A helical minibinder against an ABC transporter substrate-binding protein

The site on this ABC transporter substrate-binding protein from Pseudomonadota posed a problem of mixed chemistry. Across its helices, strands and loops, hydrophobic side chains lay among many arginines and several acidic residues. A binder had to cover nonpolar surface without stripping water from charged groups and leaving them unpaired.

The target sequence was: MTRFKTLLAVSILLLSAAALAQKERGAVEVVRETTNELFTLVDNNRQKYENDVQALRDDIRPILLDEVDTLYSGRLVLGRSARGMDSGKVEEFADALSDLLIRRYADGLLDFRTRDQVDILPLSGENTERMTRVKTRVTLDNGEQAPVDYVFRKTDDGWKIFDVIVEGISYVTTFRNQIGEAIRQEGFDTTLDKLQRGELQIETDG

The starting design, a two-helix minibinder of 79 residues, was: EWDELLEMLDQLEEILKEIQDILEEVLIFLAEESSSSGGSKDSREFAEIIRKVIEKLLSKVQERNWEIMEIEIEELEED

Computed backbone of the complex, before any changes:
């Protein structure tokens, strides 16, 4: 079952227009507008992307880089492994992580058929001026709903996503644990090289 | 040390998620039983309250994780 890949693809789908529209708007409006824009992109180009998934990856990559604080997420994943590390190495790691996610999960965006599969919930819980968690429910092809939450931080450029929580499982925490272990066992350079080649074993199934 | 605290919070998060999964199964069972007695309606309502409490606890643990990670990043940037 590719349920997790579908849910990660949904997560990517919901990420992409926030920075263009960010003024006084909260993170919920950002998610809503992003979902509309990305669904329109995929829907208008579905046959093209079904025949050339690299085109989909190429079109989504700059959108993702604008909406996600990939450097911040990468630093969270590295944690203490980043101590004393050159900032260029941290950037290289963050780029490699983003590339892995795009390579592994982008084609799942083609499984989306209608905007109504994503239900964006009103804000609830403990949100602050610096951090907002936007909750969604995604309807899968089998009719089941899965929770997908986006965690935003407030930056000088507006609200940016730094973590995604799929069925209660934090993406940052999962990668931090598994990549941290790989770095402890094989060192940073070896781990980064494997990540860039797609050879690092990362288990993201719940 | 910050990493050990984060690991403990990760373990707590996993436990809360497991409890949440169990509660979802209980709620499904109670929904199936509600057609047979009014007592199952009270049990369902109680289980829903516990589910909301567990959901709130899980959210608070995740928020604490992010706060600690942010502090760790700030310390790294000062170096």
């Amino acid at each position: 079952m590719t349920r997790f890949k579908t849910l990660l693809a949904v997560s990517i789908l919901l990420l992409s227009a926030a920075a263009l529209a960010q003024k006084e708007r909260g993170a919920v409006e950002v998610v809503r507008e992003t979902t509309n824009e990305l669904f329109t992109l995929v829907d208008n180009n579905r046959q093209k992307y079904e025949n050339d998934v690299q085109a989909l990856r190429d079109d989504i990559r700059p959108i993702l880089l604008d909406e996600v604080d990939t450097l911040y997420s990468g630093r969270l994943v590295l944690g203490r492994s980043a101590r004393g590390m050159d900032s260029g190495k941290v950037e290289e790691f963050a780029d490699a992580l983003s590339d892995l996610l795009i390579r592994r999960y982008a084609d799942g965006l083609l499984d989306f058929r209608t905007r109504d599969q994503v239900d964006i919930l009103p804000l609830s819980g403990e949100n602050t001026e610096r951090m907002t968690r936007v909750k969604t429910r995604v309807t899968l092809d089998n009719g089941e709903q899965a929770p997908v939450d986006y965690v935003f931080r407030k930056t000088d450029d507006g609200w940016k996503i730094f973590d995604v929580i799929v069925e209660g499982i934090s993406y940052v925490t999962t990668f931090r644990n598994q990549i941290g272990e790989a770095i402890r066992q094989e060192g940073f350079d070896t781990t980064l090289d494997k990540l860039q080649r797609g050879e690092l074993q990362i288990e993201t199934d719940g | 040390e910050w990493d050990e605290l984060l690991e403990m919070l990760d373990q707590l998060e996993e436990i809360l998620k497991e409890i949440q999964d169990i509660l979802e199964e209980v709620l499904i069972f109670l929904a199936e039983e509600s057609s047979s007695s009014g007592g199952s309606k009270d049990s369902r309502e109680f289980a829903e309250i516990i589910r909301k409490v567990i959901e709130k606890l899980l959210s608070k643990v995740q928020e604490r994780n992010w706060e600690i990670m942010e502090i760790e990043i700030e310390e790294l940037e000062e170096d």

Every structure and binding outcome here was computed rather than measured. Each variant was made from, and compared with, the best design up to that point, called the parent. Mutations always refer to the binder.

E63V/E72H/D79I was predicted to impair binding. It removed acids from the second helix and the tail. Neither this variant nor the starting design could be placed reliably on the target, so contacts could not explain the loss.

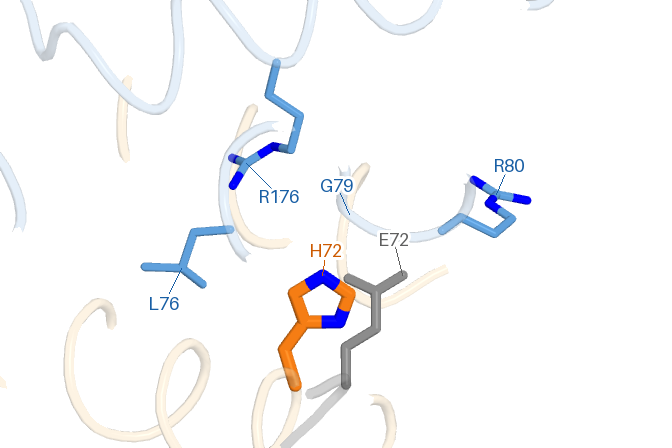
E72H near target L76, G79, R80 and R176, with the old side chain in gray, the new one in orange and target residues in blue. Each close-up shows one of several predicted models, with close polar atoms joined by dashes; the text goes by what most predictions agree on, which may be fewer bonds.

Modeling suggested that, upon E13A/M69P/E72W, the binder lost affinity for the target. Again there was no trustworthy interface to inspect. Proline lacks a backbone hydrogen-bond donor and may have disturbed the second helix, but its effect could not be separated from the removal of the glutamates.

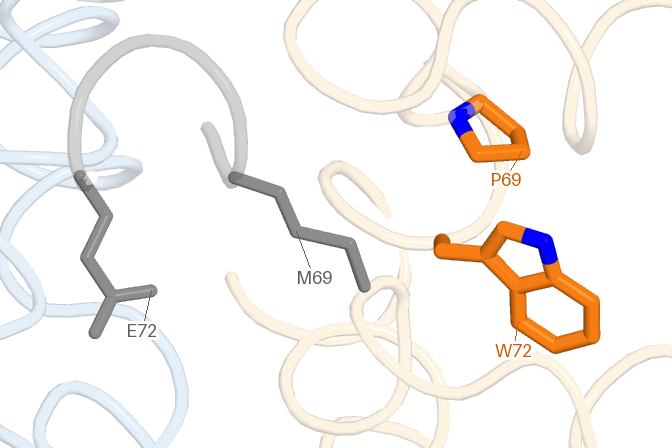
E72W and M69P, with the old binder laid onto the new pose and no target residue close enough to draw.

Per the model, binding after W66N/E70Y moved downward relative to the parent. The second helix exchanged a large aromatic for a small amide and, a turn later, an acid for an aromatic. The binder's placement remained uncertain, leaving the cause open, and the starting design stayed the parent.

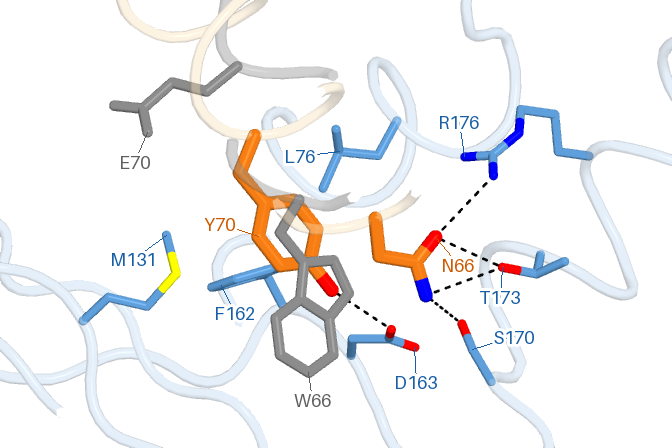
W66N and E70Y with target residues including L76, M131, F162 and D163.

The binding prediction for K17Q/E24L/N65L was a large gain, and this variant became the parent. A well-defined complex now appeared. On the first helix, binder Q17 lay against target T173 and hydrogen-bonded to target N177, while binder L24 covered target loop residues G168 and I169. Binder L65, on the second helix, only grazed target T173. Replacing charges with a neutral amide and a leucine plausibly suited this uncharged stretch of the target, although no single mutation could be credited.

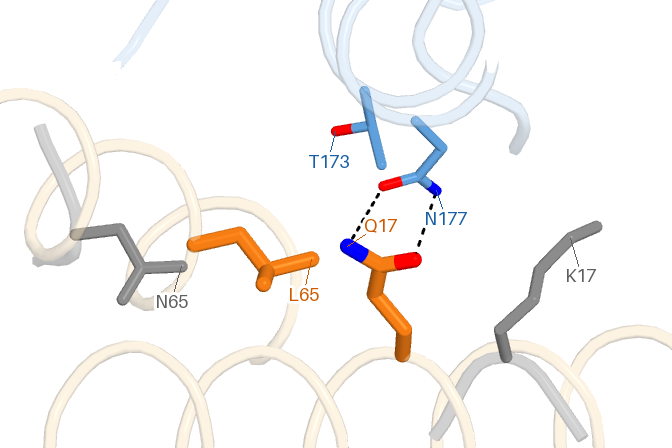
K17Q and N65L beside target T173 and N177, with the old binder laid onto the new pose.

W2V/E63F/I73V was predicted to improve binding, and all three mutations were carried forward. On the second helix, binder E63 had sat near another acid, target E126, whereas F63 rested against target E126 and M131. A salt bridge also formed between binder R64 and target E126, so relief of repulsion and added nonpolar contact were reasonable explanations. Binder V73 kept the isoleucine's contacts with target R75 and L76, while V2 retained little of the tryptophan's contact with target R83. Elsewhere, binder L6 reached target R80, binder M69 left target L76, and binder E72 lost a hydrogen bond to the backbone of target R80.

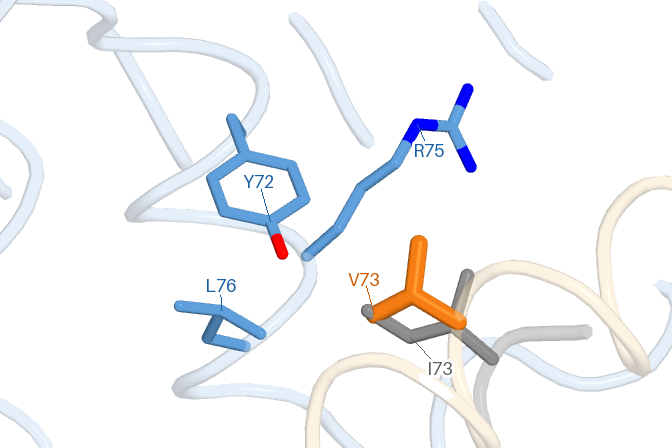
I73V beside target Y72, R75 and L76.

Modeling suggested that the binder gained affinity upon W66F/E77L, which gave the next parent. Binder W66 had covered the target's strand residues M131, V151, F162, D163 and I165, with a hydrogen bond to D163. Phenylalanine covered the same residues without that bond, suggesting that packing mattered more here. Near the end of the second helix, binder L77 kept contact with target R75 but gave up the glutamate's salt bridge. Binder Q62 gained a hydrogen bond to target R133, and binder L24 and L58 settled against target G168. In exchange, binder E7 lost its salt bridge to target R80, and binder M69 its contact with target T173. The smaller ring may have let the helices seat better, though neither mutation was tested alone.

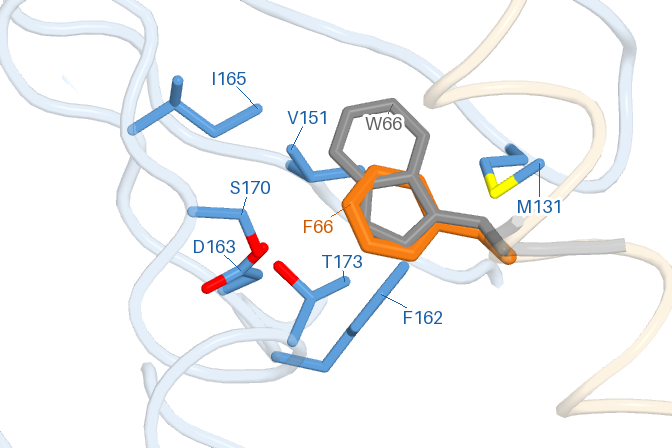
W66F among target residues including M131, V151, F162, D163 and I165.

Per the model, binding after D10E/S59E/L76I moved neither up nor down appreciably, and the parent was retained. Binder E10 preserved the aspartate's salt bridge to target R80, and binder I76 met target R83 as the leucine had. Binder S59 had only brushed target R133, while E59 lay against it and paired with target K135. Binder L6 shifted from target R80 to R83. The added salt bridge brought no evident net benefit, perhaps because it only repaid the cost of taking the charges out of water.

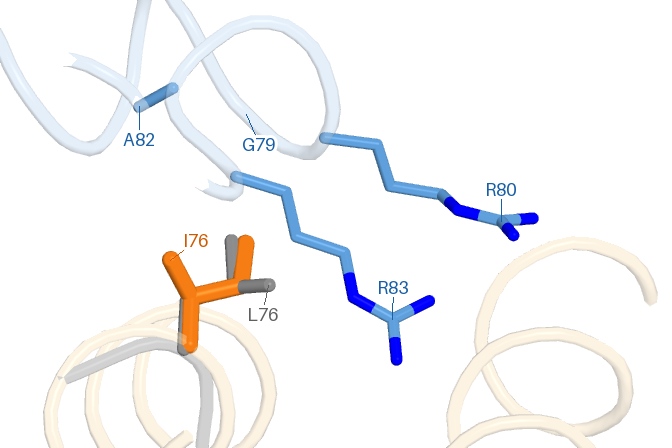
L76I beside target G79, R80, A82 and R83.

The computed call for L6A/F63M/E67K was a loss of binding. On the first helix, A6 lacked the leucine's steady contact with target R80. In the parent, F63 spanned target E126, T128 and M131; methionine kept target M131 and reached R133 but left the loop residues. Binder position 67 hardly met target M131 with either charge. Binder S59 gained a hydrogen bond to target R133, but binder E72, V73 and D79 lost interactions with target R80, L76 and R83, respectively. Thinner packing along both helices was a plausible cause.

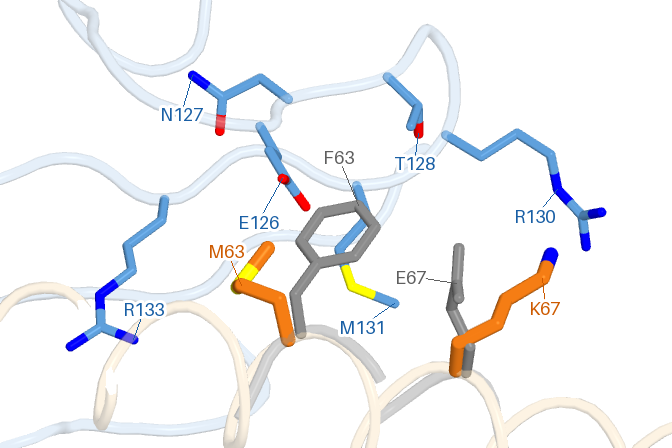
F63M and E67K with target residues including E126, T128, M131 and R133.

D10Q/F63Y/D79W was predicted to weaken binding. Binder Q10 reduced the salt bridge with target R80 to a hydrogen bond. In the tail, W79 gave up the salt bridge with target R83 and merely skimmed target G84. Binder Y63 kept target M131 but lost E126 and T128. Binder L76 also left target R83. New interactions of binder E74 with target R153, and of binder L77 with target G79 and R83, apparently did not make up for the lost charge pairs and loop contact.

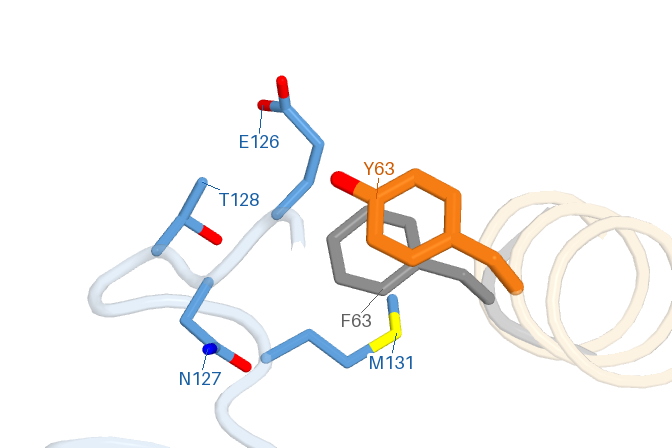
F63Y beside target E126, N127, T128 and M131.

Modeling suggested that E13F/L65Q cost the binder affinity. On the first helix, E13 had formed a salt bridge with target R176; F13 instead leaned on target T173 and R176, and nearby binder Q17 lost its hydrogen bond to target N177. Binder position 65 stayed at the margin of target T173. Although binder M69 regained target L76 and binder E72 its bond to the backbone of target R80, the result suggested that polar partners suited this target helix better than added bulk.

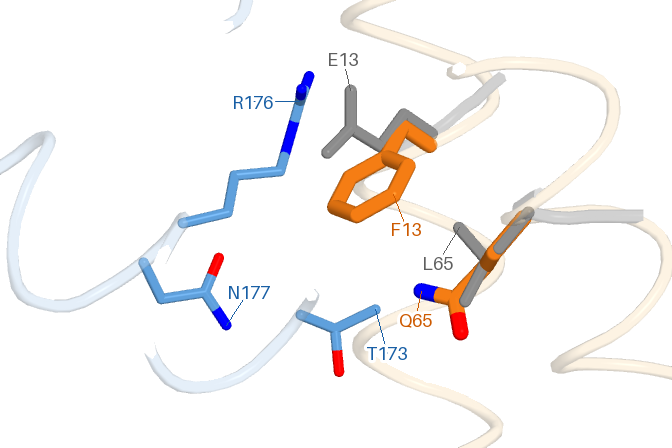
E13F and L65Q beside target T173, R176 and N177.

Per the model, binding after F66I/E70Q/V73D fell far below that of the parent. The variant had no dependable placement, so only the old contacts offered clues. It removed the ring covering the target's strands, neutralized the acid paired with target R130, and put a carboxylate where valine had met target R75 and L76. Any of these could have contributed, as could the modest helix-forming tendency of aspartate.

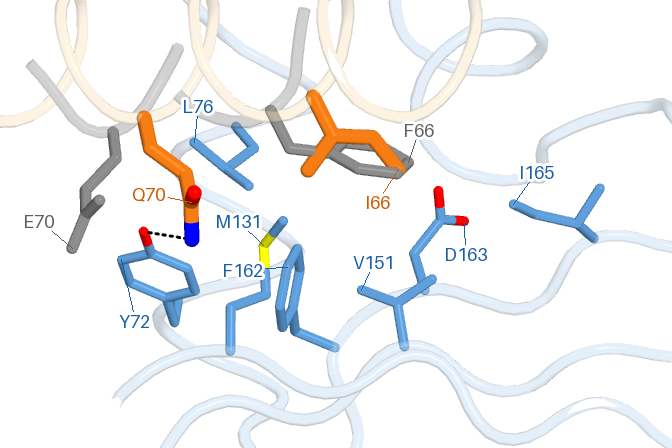
F66I and E70Q with target residues including Y72, M131, V151, F162 and I165.

The predicted result of Q62E/F63R/D79N was a large loss of binding, again without a well-defined complex. Binder Q62 had hydrogen-bonded to target R133 and the backbone of target G168, and glutamate cannot donate hydrogen bonds as the amide can. Binder R63 might have paired with target E126, but it replaced a well-packed ring and brought positive charge to an arginine-rich surface. D79N removed the acid facing target R83. Which change mattered most remained unresolved.

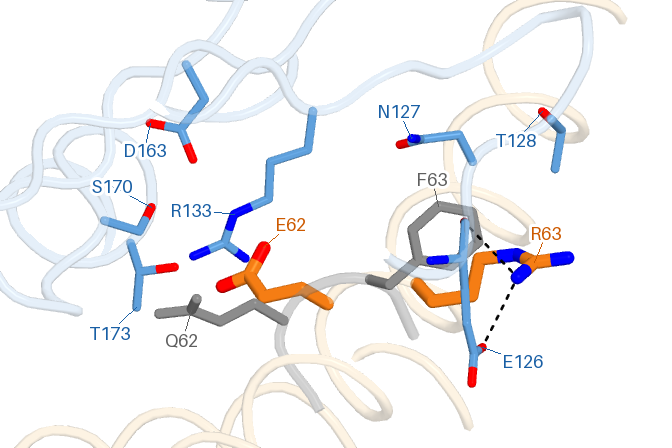
Q62E and F63R with target residues including E126, T128, R133 and D163.

F66M/E74W/L77Q was predicted to impair binding severely. Binder M66 touched the same target strand residues as phenylalanine, although a flexible chain may have covered them less effectively than a flat ring. Binder W74 lost the salt bridge to target R130 and scarcely reached that residue, while Q77 kept only a glancing contact with target R75. Binder Q17 gained contact with target T173. The losses fitted the direction of the result but did not clearly account for its size.

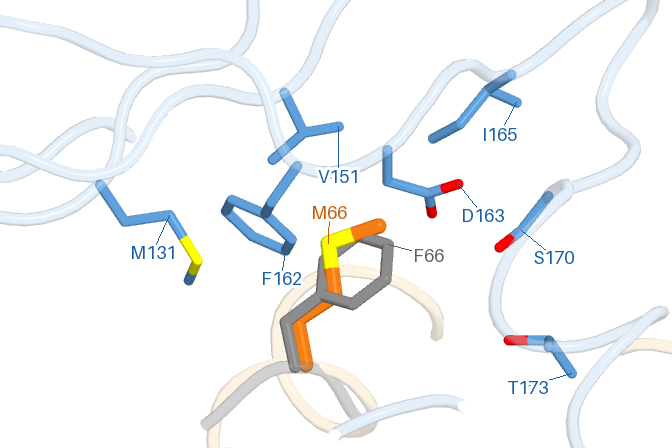
F66M among target residues including M131, V151, F162, D163 and I165.

Modeling suggested that, upon D10N/E72P/L76V, the binder lost much of its affinity, and its position on the target became uncertain. In the parent, D10 paired with target R80, E72 lay across target G79 and R80 while pairing with target R176, and binder L76 met target R83. Removing both acids while putting proline and a beta-branched valine into the second helix likely harmed both charge matching and helical shape.

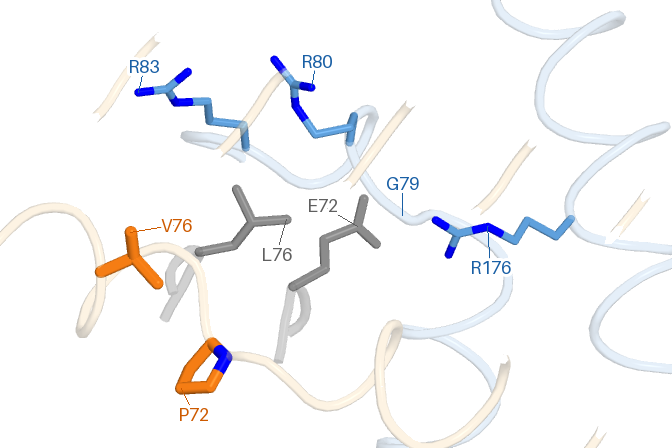
E72P and L76V near target G79, R80, R83 and R176, with the variant laid onto the earlier design's pose.

Per the model, binding after E7D/D10E stayed about level, and the parent was kept. Binder D7 formed a salt bridge with target R80, which the glutamate had only brushed, and binder E10 maintained its own bridge to that arginine. Binder E72 lost its packing there. Either acid therefore seemed acceptable at binder position 10, and another partner for an already paired arginine appeared to add little.

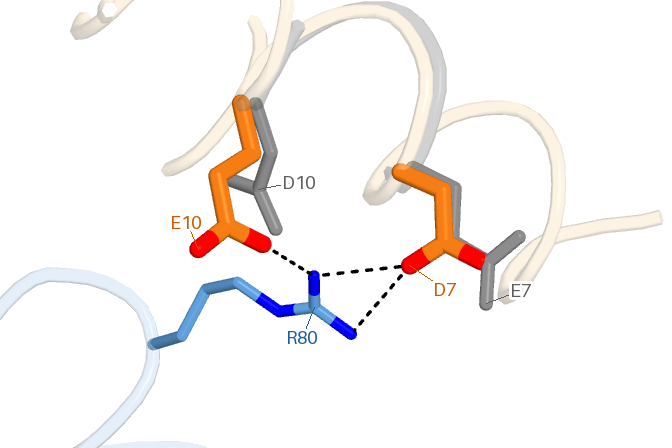
D10E and E7D beside target R80.

The computed call for Q17N/F63L/E72A was a large loss of binding. No reliable complex remained to interpret. The shorter amide may have failed to reach target N177, leucine offered less surface than the ring that had covered target E126, T128 and M131, and alanine could not pair with target R176. Their individual shares were unknown.

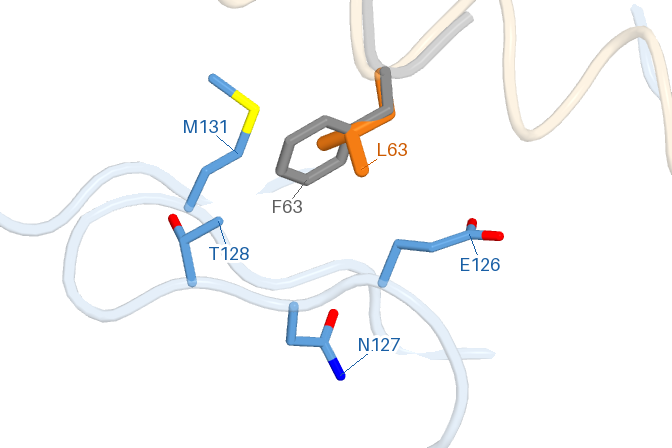
F63L beside target E126, N127, T128 and M131.

The best design overall carried W2V/K17Q/E24L/E63F/N65L/W66F/I73V/E77L. It had a confidently modeled interface and was predicted to bind far better than the starting design. Its sequence was: EVDELLEMLDQLEEILQEIQDILLEVLIFLAEESSSSGGSKDSREFAEIIRKVIEKLLSKVQFRLFEIMEIEVEELLED

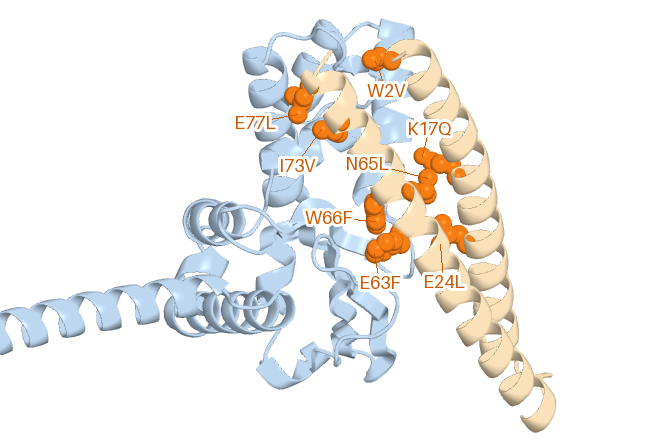
The whole final complex, with the target in pale blue, the binder in pale orange and side chains that differ from the start as orange spheres.

The predictions favored a binder with a hydrophobic second-helix face bordered by acids, though every positional preference was inferred from mutations made in groups. Phenylalanine was favored at binder position 66, over the target strands around M131, F162 and I165, and at 63, against target E126, T128 and M131. Aliphatic side chains at binder positions 73, 76 and 77 met target R75, L76 and R83, while leucines at 24 and 58 covered the target loop at G168 and leucine at 6 met target R80. Glutamines at binder positions 17 and 62 supplied hydrogen bonds to target N177, R133 and the G168 backbone.

Around that face, the predictions favored keeping acids opposite the arginines: binder position 10, as aspartate or glutamate, for target R80; 13 and 72 for target R176; 70 and 74 for target R130; and 79, alongside the untested D3, for target R83. Further salt bridges brought no predicted gain. The changes to avoid, on this evidence, were neutralizing those acids, replacing either phenylalanine, introducing charge at binder positions 24, 62, 63 or 73, and putting proline in the second helix.